# Nanobody mutations against a peptidase C51 domain

The target is a peptidase C51 domain-containing protein from *Arsenicibacter rosenii*.

Target sequence: MTPPDSVLEARRACILRATASQAYVVEKTGRNDHPQIYEYFRVAGFPNAKSWDWHGRAWCGVFVYWAAKECGCVLPKGNYAMVLTWQNLKSFRLLPGEIPKPADVVTYKPYSHVEYVNIWPPDPRKLFFYADGGNTGGSVKTQIMVLRRKADVKTVIRIVR

Starting nanobody, numbered sequentially along the chain: QVQLQESGGGLVQAGGSLRLSCAASGSTSSILLMGWYRQAPGKEREFVATITFDDFTVYADSVKGRFTISRDNAKNTVYLQMNSLKPEDTAVYYCAVQEEGSVVTASDIAYWGQGTQVTVSS

This is the structural model for those sequences.
Amino acid sequence: MTPPDSVLEARRACILRATASQAYVVEKTGRNDHPQIYEYFRVAGFPNAKSWDWHGRAWCGVFVYWAAKECGCVLPKGNYAMVLTWQNLKSFRLLPGEIPKPADVVTYKPYSHVEYVNIWPPDPRKLFFYADGGNTGGSVKTQIMVLRRKADVKTVIRIVR
Amino acid sequence: QVQLQESGGGLVQAGGSLRLSCAASGSTSSILLMGWYRQAPGKEREFVATITFDDFTVYADSVKGRFTISRDNAKNTVYLQMNSLKPEDTAVYYCAVQEEGSVVTASDIAYWGQGTQVTVSS
């Protein structure tokens, strides 16, 4: 059974409160090295990420996963540190004609990156939307309500269902 | 480089109105979004309202229906009309711009104004 709309909207709000709560996260040395980043990896199934070479600790994917788990989203087993894992959630992709909603997950054409939609203007003539993401702002921090181009989006994945 | 100058702050009684202005000068052709943030003593800076160059507006829930953001592109100026002011709206209000939304070079807020004090007495 599909949950009532009120439950789905509460889950979307939960995710965006969770991402907003992480605005303080800034890498200490620019090497993917904040304690909270290690927590994102731990939740995603990688408890030893602190000991990895820092180039392997890109964290945009596990940031998205962390917020999803905080808010009770159920995801298939997989490596959510990888942007490709998010892209390949084919059964979660928006259907043709569907408009992105808050807490939908987006990936990008020009770059290997994944974020949440915060606000997607429904008017197709509007060129931009707002996103929440980790490993942004020169790749060192969480950013909330950052402006992105709709045209750069590769996939939209609806994990609130 | 963009310079931002806020004006319009002041002291007003609860229920009153103020209109803030922020004029942008310098290298303004890359500005995609202008907006207002505020910071009360002892609190984090918080989002108030933004407007994109294509006229999409967003408001914080705490100000919806009371505040209106607008822009005048000929003057590179953004305005915040603040009506039905409450003591909890007391803060320093900062103008902000965002130039770049690309994923690789994404920046949060590229430039901030110096702030203008708004004080709402009960």

All structures and effects on binding described here come from computational prediction, not laboratory measurement.

## L32Y/F56L/Q98E

Binder L32 (CDR1) rests against target F128 and L147, while F56 (CDR2) covers target I119, P121, K126 and Y130. Q98 (CDR3) has no consistent partner. The mutant underperforms badly in silico, with no reliable binding mode. Crowding at 32 or losing the ring at 56 could be responsible, but the effects cannot be separated.

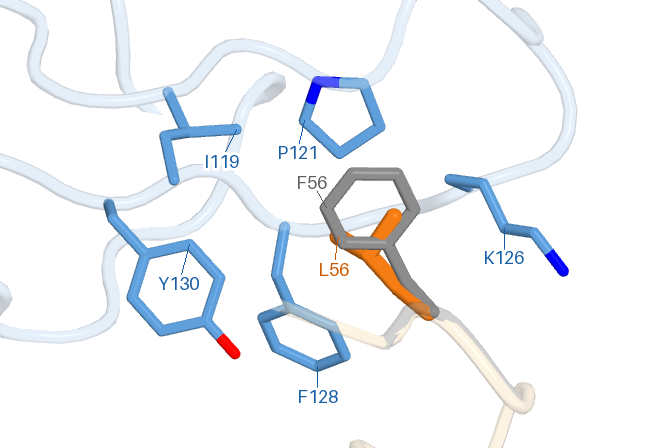
F56L overlaid on the starting pose near target I119, P121, K126 and Y130, with the old side chain gray, the new one orange and target residues blue. Dashes in these pictures mark polar contacts in a single prediction; some don't hold up in repeat predictions, and the text doesn't count them.

## D54E

In CDR2, D54 lies against target K126, forms a backbone hydrogen bond with it, and hydrogen-bonds to the backbone of target L127. The mutation is predicted to be deleterious, and the nanobody's placement becomes uncertain. Glutamate keeps the charge but is longer, so this site probably depends on aspartate's precise reach.

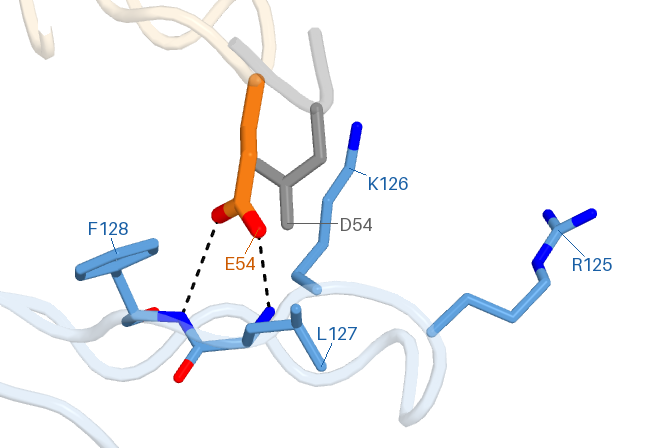
D54E beside target K126, L127 and F128.

## L32I/L33F/G101F

In CDR1, L32 touches target F128 and L147, and L33 touches target Y130. G101 (CDR3) only grazes target L147. This mutant comes out behind in the prediction and finds no dependable pose. The added rings may be hard to accommodate, though no single mutation can be blamed.

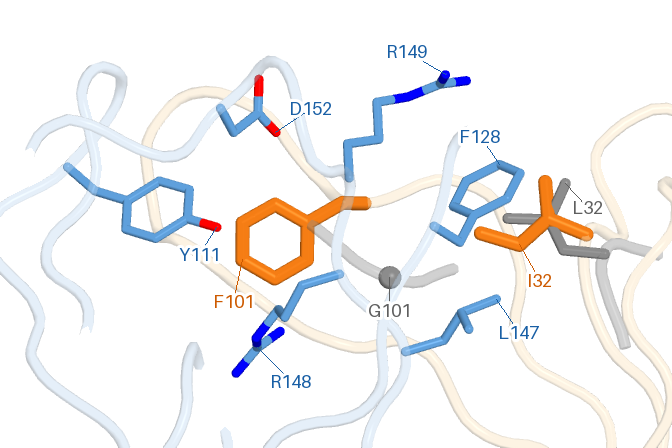
L32I and G101F near target F128, L147 and R149.

## L32I

Here the leucine against target F128 and L147 is changed alone. The mutant outperforms the starting nanobody in silico and becomes the best design so far.

I32 keeps both partners, but the pose shifts: binder T50 now meets target Y130, T52 meets target L147, and V58 reaches target M145. Branching closer to the backbone may let the neighboring CDR2 settle more snugly. The previous mutant's loss therefore probably came from L33F, G101F or the combination.

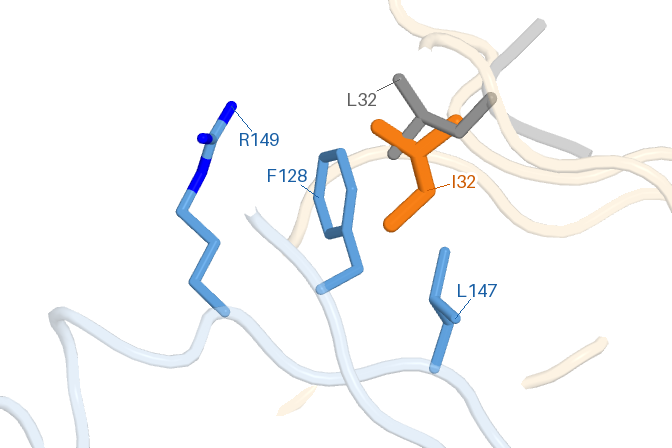
L32I beside target F128 and L147.

## V58E/Q98Y/V104Y

V58 (CDR2) sits against target I119, Y130 and M145. In CDR3, Q98 now contacts target L147 and hydrogen-bonds to its backbone, while V104 brushes target P110 and Y111. The combination is predicted to be severely damaging, leaving no credible complex. Placing a charge on a hydrophobic patch and losing glutamine's amide are both plausible causes.

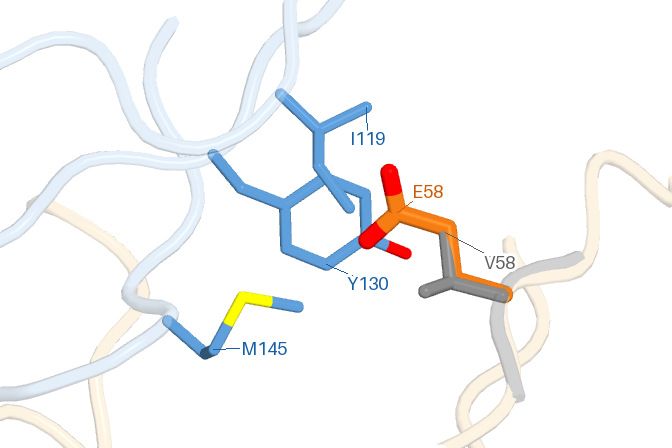
V58E overlaid on the earlier pose, with target I119, Y130 and M145.

## F53I/F56Y/A110K

F53 (CDR2) now only skims target F128, F56 covers target I119, P121, K126 and Y130, and A110 (CDR3) has no regular contact. The mutant comes out ahead in the prediction, and all three mutations are carried forward.

I53 sits more firmly on target F128, Y56 keeps the same partners, and K110 lightly touches target I144 and M145. Elsewhere, binder E100 gains contact with target R149, while D108 loses its hydrogen bond to target T136 and I109 leaves target V146. A better fit around F128 may contribute, but this mutant alone cannot assign the credit.

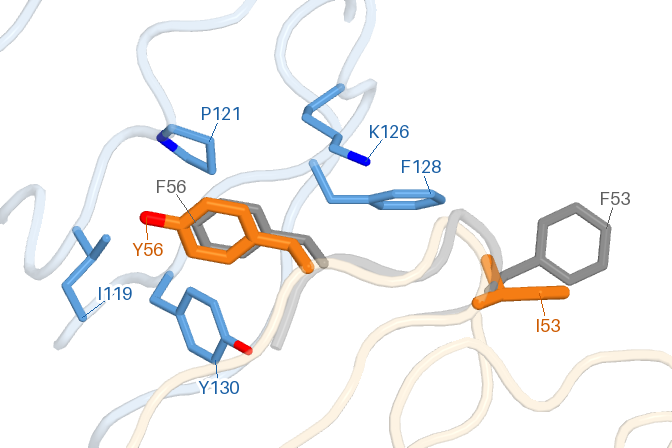
F56Y and F53I against target I119, P121, K126, F128 and Y130.

## I32P/D54L/D55S/S107Q

I32 contacts target F128 and L147, and D54 hydrogen-bonds with target K126 and L127. Binder D55 (CDR2) grazes target K126, as S107 (CDR3) does target G137 and R148. In silico, the mutant underperforms by a wide margin and cannot be placed reliably. Leucine offers no side-chain hydrogen bond, and proline may distort CDR1.

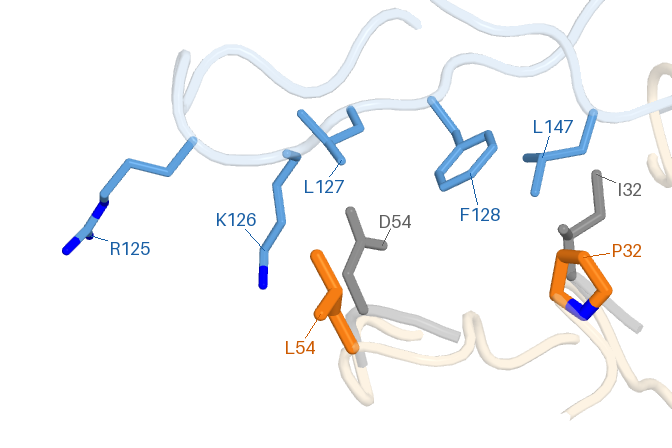
D54L and I32P overlaid on the earlier pose, near target K126, L127, F128 and L147.

## L33T/T50K/Y56L/E100D

L33 lies against target Y130 and L147, and T50 (CDR2) hydrogen-bonds to that tyrosine. Y56 covers the target patch from I119 to Y130, and E100 (CDR3) forms a salt bridge with target R149. These mutations are predicted to be strongly deleterious, and no convincing pose emerges. Three of them alter the cluster around target Y130, which may not accept smaller hydrophobic surfaces and a long, charged lysine together.

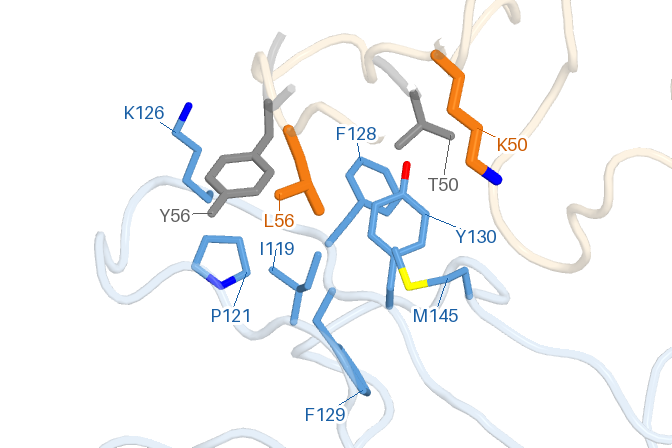
Y56L and T50K near target I119, P121, Y130 and M145.

## I32Y/I53F/Y56L/Q98E

I32 and I53 share target F128, and Y56 spans target I119, P121, K126 and Y130. Q98 touches target V146 and L147, hydrogen-bonding to the latter's backbone. The mutant falls far behind in the prediction, without a well-defined complex. Y32, L56 and E98 also appeared together in the first mutant, so the same problem may be recurring. Every mutant with leucine at 56 has fared poorly, though always alongside other mutations.

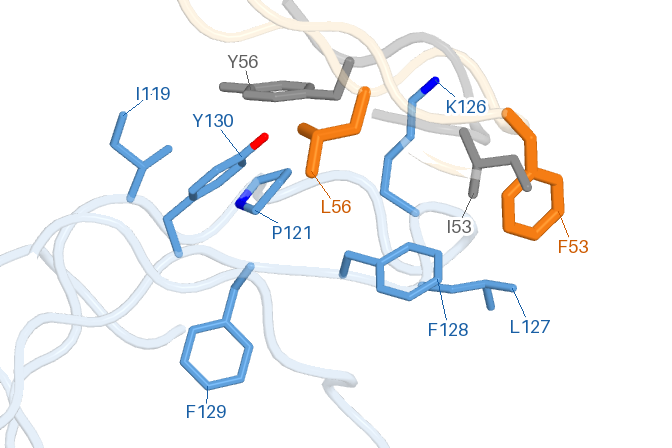
Y56L and I53F beside target I119, P121, K126, F128 and Y130.

## I53S/D55G/Y56F/K110D

I53 rests on target F128 and Y56 on the adjoining patch. D55 has only marginal contact with target K126, as does K110 with target I144 and M145. This set is predicted to be damaging.

S53 makes only faint contact with target F128, and D110 has no lasting partner, while G55 and F56 keep their predecessors' contacts. Reduced hydrophobic coverage of F128 is one possible cost, and the missing hydroxyl at 56 is another.

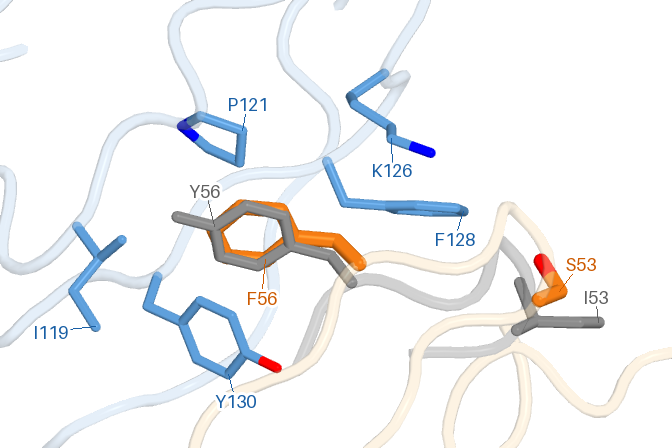
Y56F and I53S near target I119, P121, K126, F128 and Y130.

## V104R/S107D/D108A/K110P

All four positions lie in CDR3. V104 now has no persistent partner, S107 brushes target G137 and R148, D108 forms a salt bridge with target R148, and K110 grazes target I144 and M145. The mutant is predicted to be advantageous and becomes the best design so far.

R104 forms a salt bridge with target D152, despite lying against the like-charged target R149. D107 hydrogen-bonds to the backbone of target G138, A108 touches target V146, and P110 makes no regular contact. Binder A106 also gains a backbone hydrogen bond to target R148. Together, these contacts seem to outweigh the lost salt bridge.

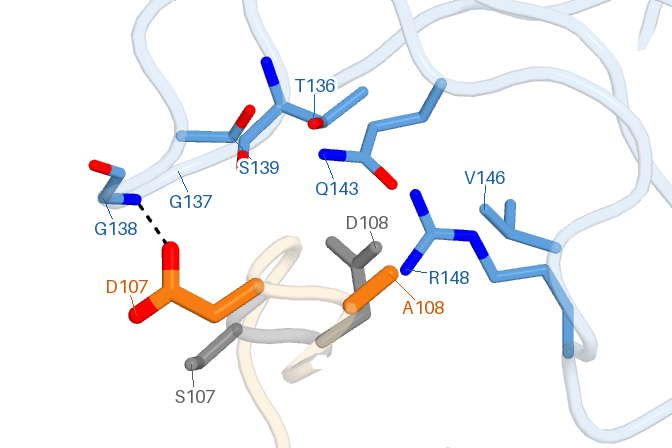
D108A and S107D near target G138, V146 and R148.

## R104S/A106G/A108L

R104 pairs with target D152, and A108 touches target V146. Between them, A106 nestles against target Y111, H113 and T136. The mutant underperforms in silico.

S104 merely brushes target P110 and Y111. G106 keeps the backbone hydrogen bond to target R148 but loses the packing, while L108 touches target R148 as well as V146. That extra contact apparently cannot replace the salt bridge and alanine's methyl group.

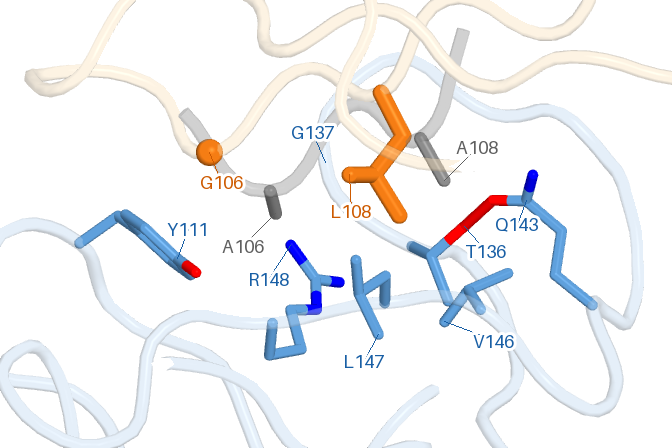
A106G and A108L near target Y111, T136, V146 and R148.

## R104G/T105L/A106Y/D107I

In this stretch of CDR3, R104 pairs with target D152, T105 skims target Y111 and R148, A106 sits against target Y111, H113 and T136, and D107 hydrogen-bonds to target G138. The prediction puts the mutant behind the best design so far.

G104 only grazes target Y111, and L105 and I107 have no stable partners. Y106 makes glancing contacts with target T136, G137, G138 and R148. The lost polar bonds probably matter, and the space at 106 may suit a methyl group better than either a ring or no side chain.

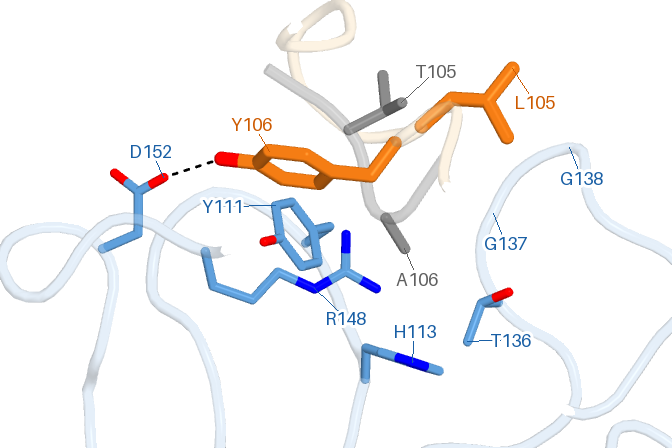
A106Y and T105L near target Y111, H113, T136 and R148.

## Y56F

This mutation removes only the hydroxyl from the ring covering target I119, P121, K126 and Y130. It is predicted to be highly deleterious. F56 touches the same residues, so the contacts do not explain the loss. Still, the result isolates a preference for tyrosine in this design and suggests that F56Y contributed to the earlier gain.

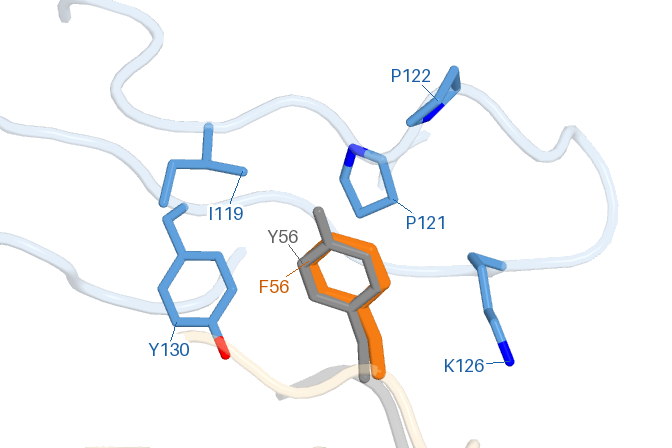
Y56F against target I119, P121, K126 and Y130.

## L33M/T50I/D55S

L33 contacts target Y130 and L147, T50 both touches and hydrogen-bonds to target Y130, and D55 grazes target K126. The mutant comes out far behind in the prediction, with no trustworthy pose. Isoleucine cannot make threonine's hydrogen bond, a plausible cause, although the other mutations may contribute.

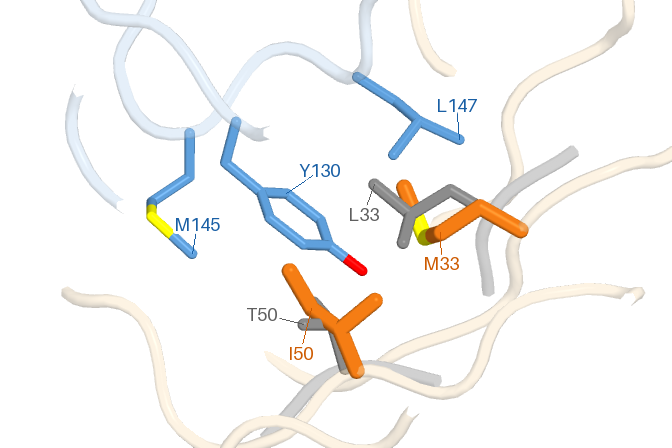
L33M and T50I beside target Y130, M145 and L147.

## The final design

The best design overall carries L32I/F53I/F56Y/V104R/S107D/D108A/A110P. It greatly outperforms the starting nanobody in silico, and its interface is predicted with confidence.

Final sequence: QVQLQESGGGLVQAGGSLRLSCAASGSTSSIILMGWYRQAPGKEREFVATITIDDYTVYADSVKGRFTISRDNAKNTVYLQMNSLKPEDTAVYYCAVQEEGSVRTADAIPYWGQGTQVTVSS

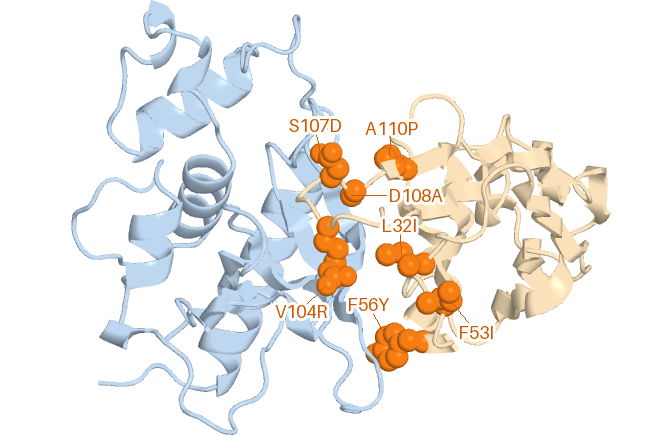
The final complex, with the target pale blue, the binder pale orange and side chains that differ from the start as orange spheres.

## What this target wants from a binder

The predictions favor medium-sized aliphatic side chains on the hydrophobic surface formed by target I119, F128, Y130 and L147, supplied by binder I32, L33, I53 and V58, together with tyrosine at 56. Around these, they favor well-placed hydrogen bonds from binder T50 to target Y130, D54 to the target backbone at L127, and Q98 to the target backbone at L147.

In CDR3, the favored arrangement pairs binder E100 with target R149, R104 with target D152, and D107 with the backbone of target G138, keeping small alanines at 106 and 108.

Single mutations support isoleucine over leucine at 32 and argue against glutamate at 54 and phenylalanine at 56. Less certainly, because the mutations came in groups, the predictions disfavor leucine at 56, rings at 32 or 33, charges at 50 or 58, and removal of CDR3's polar contacts with target D152 and G138.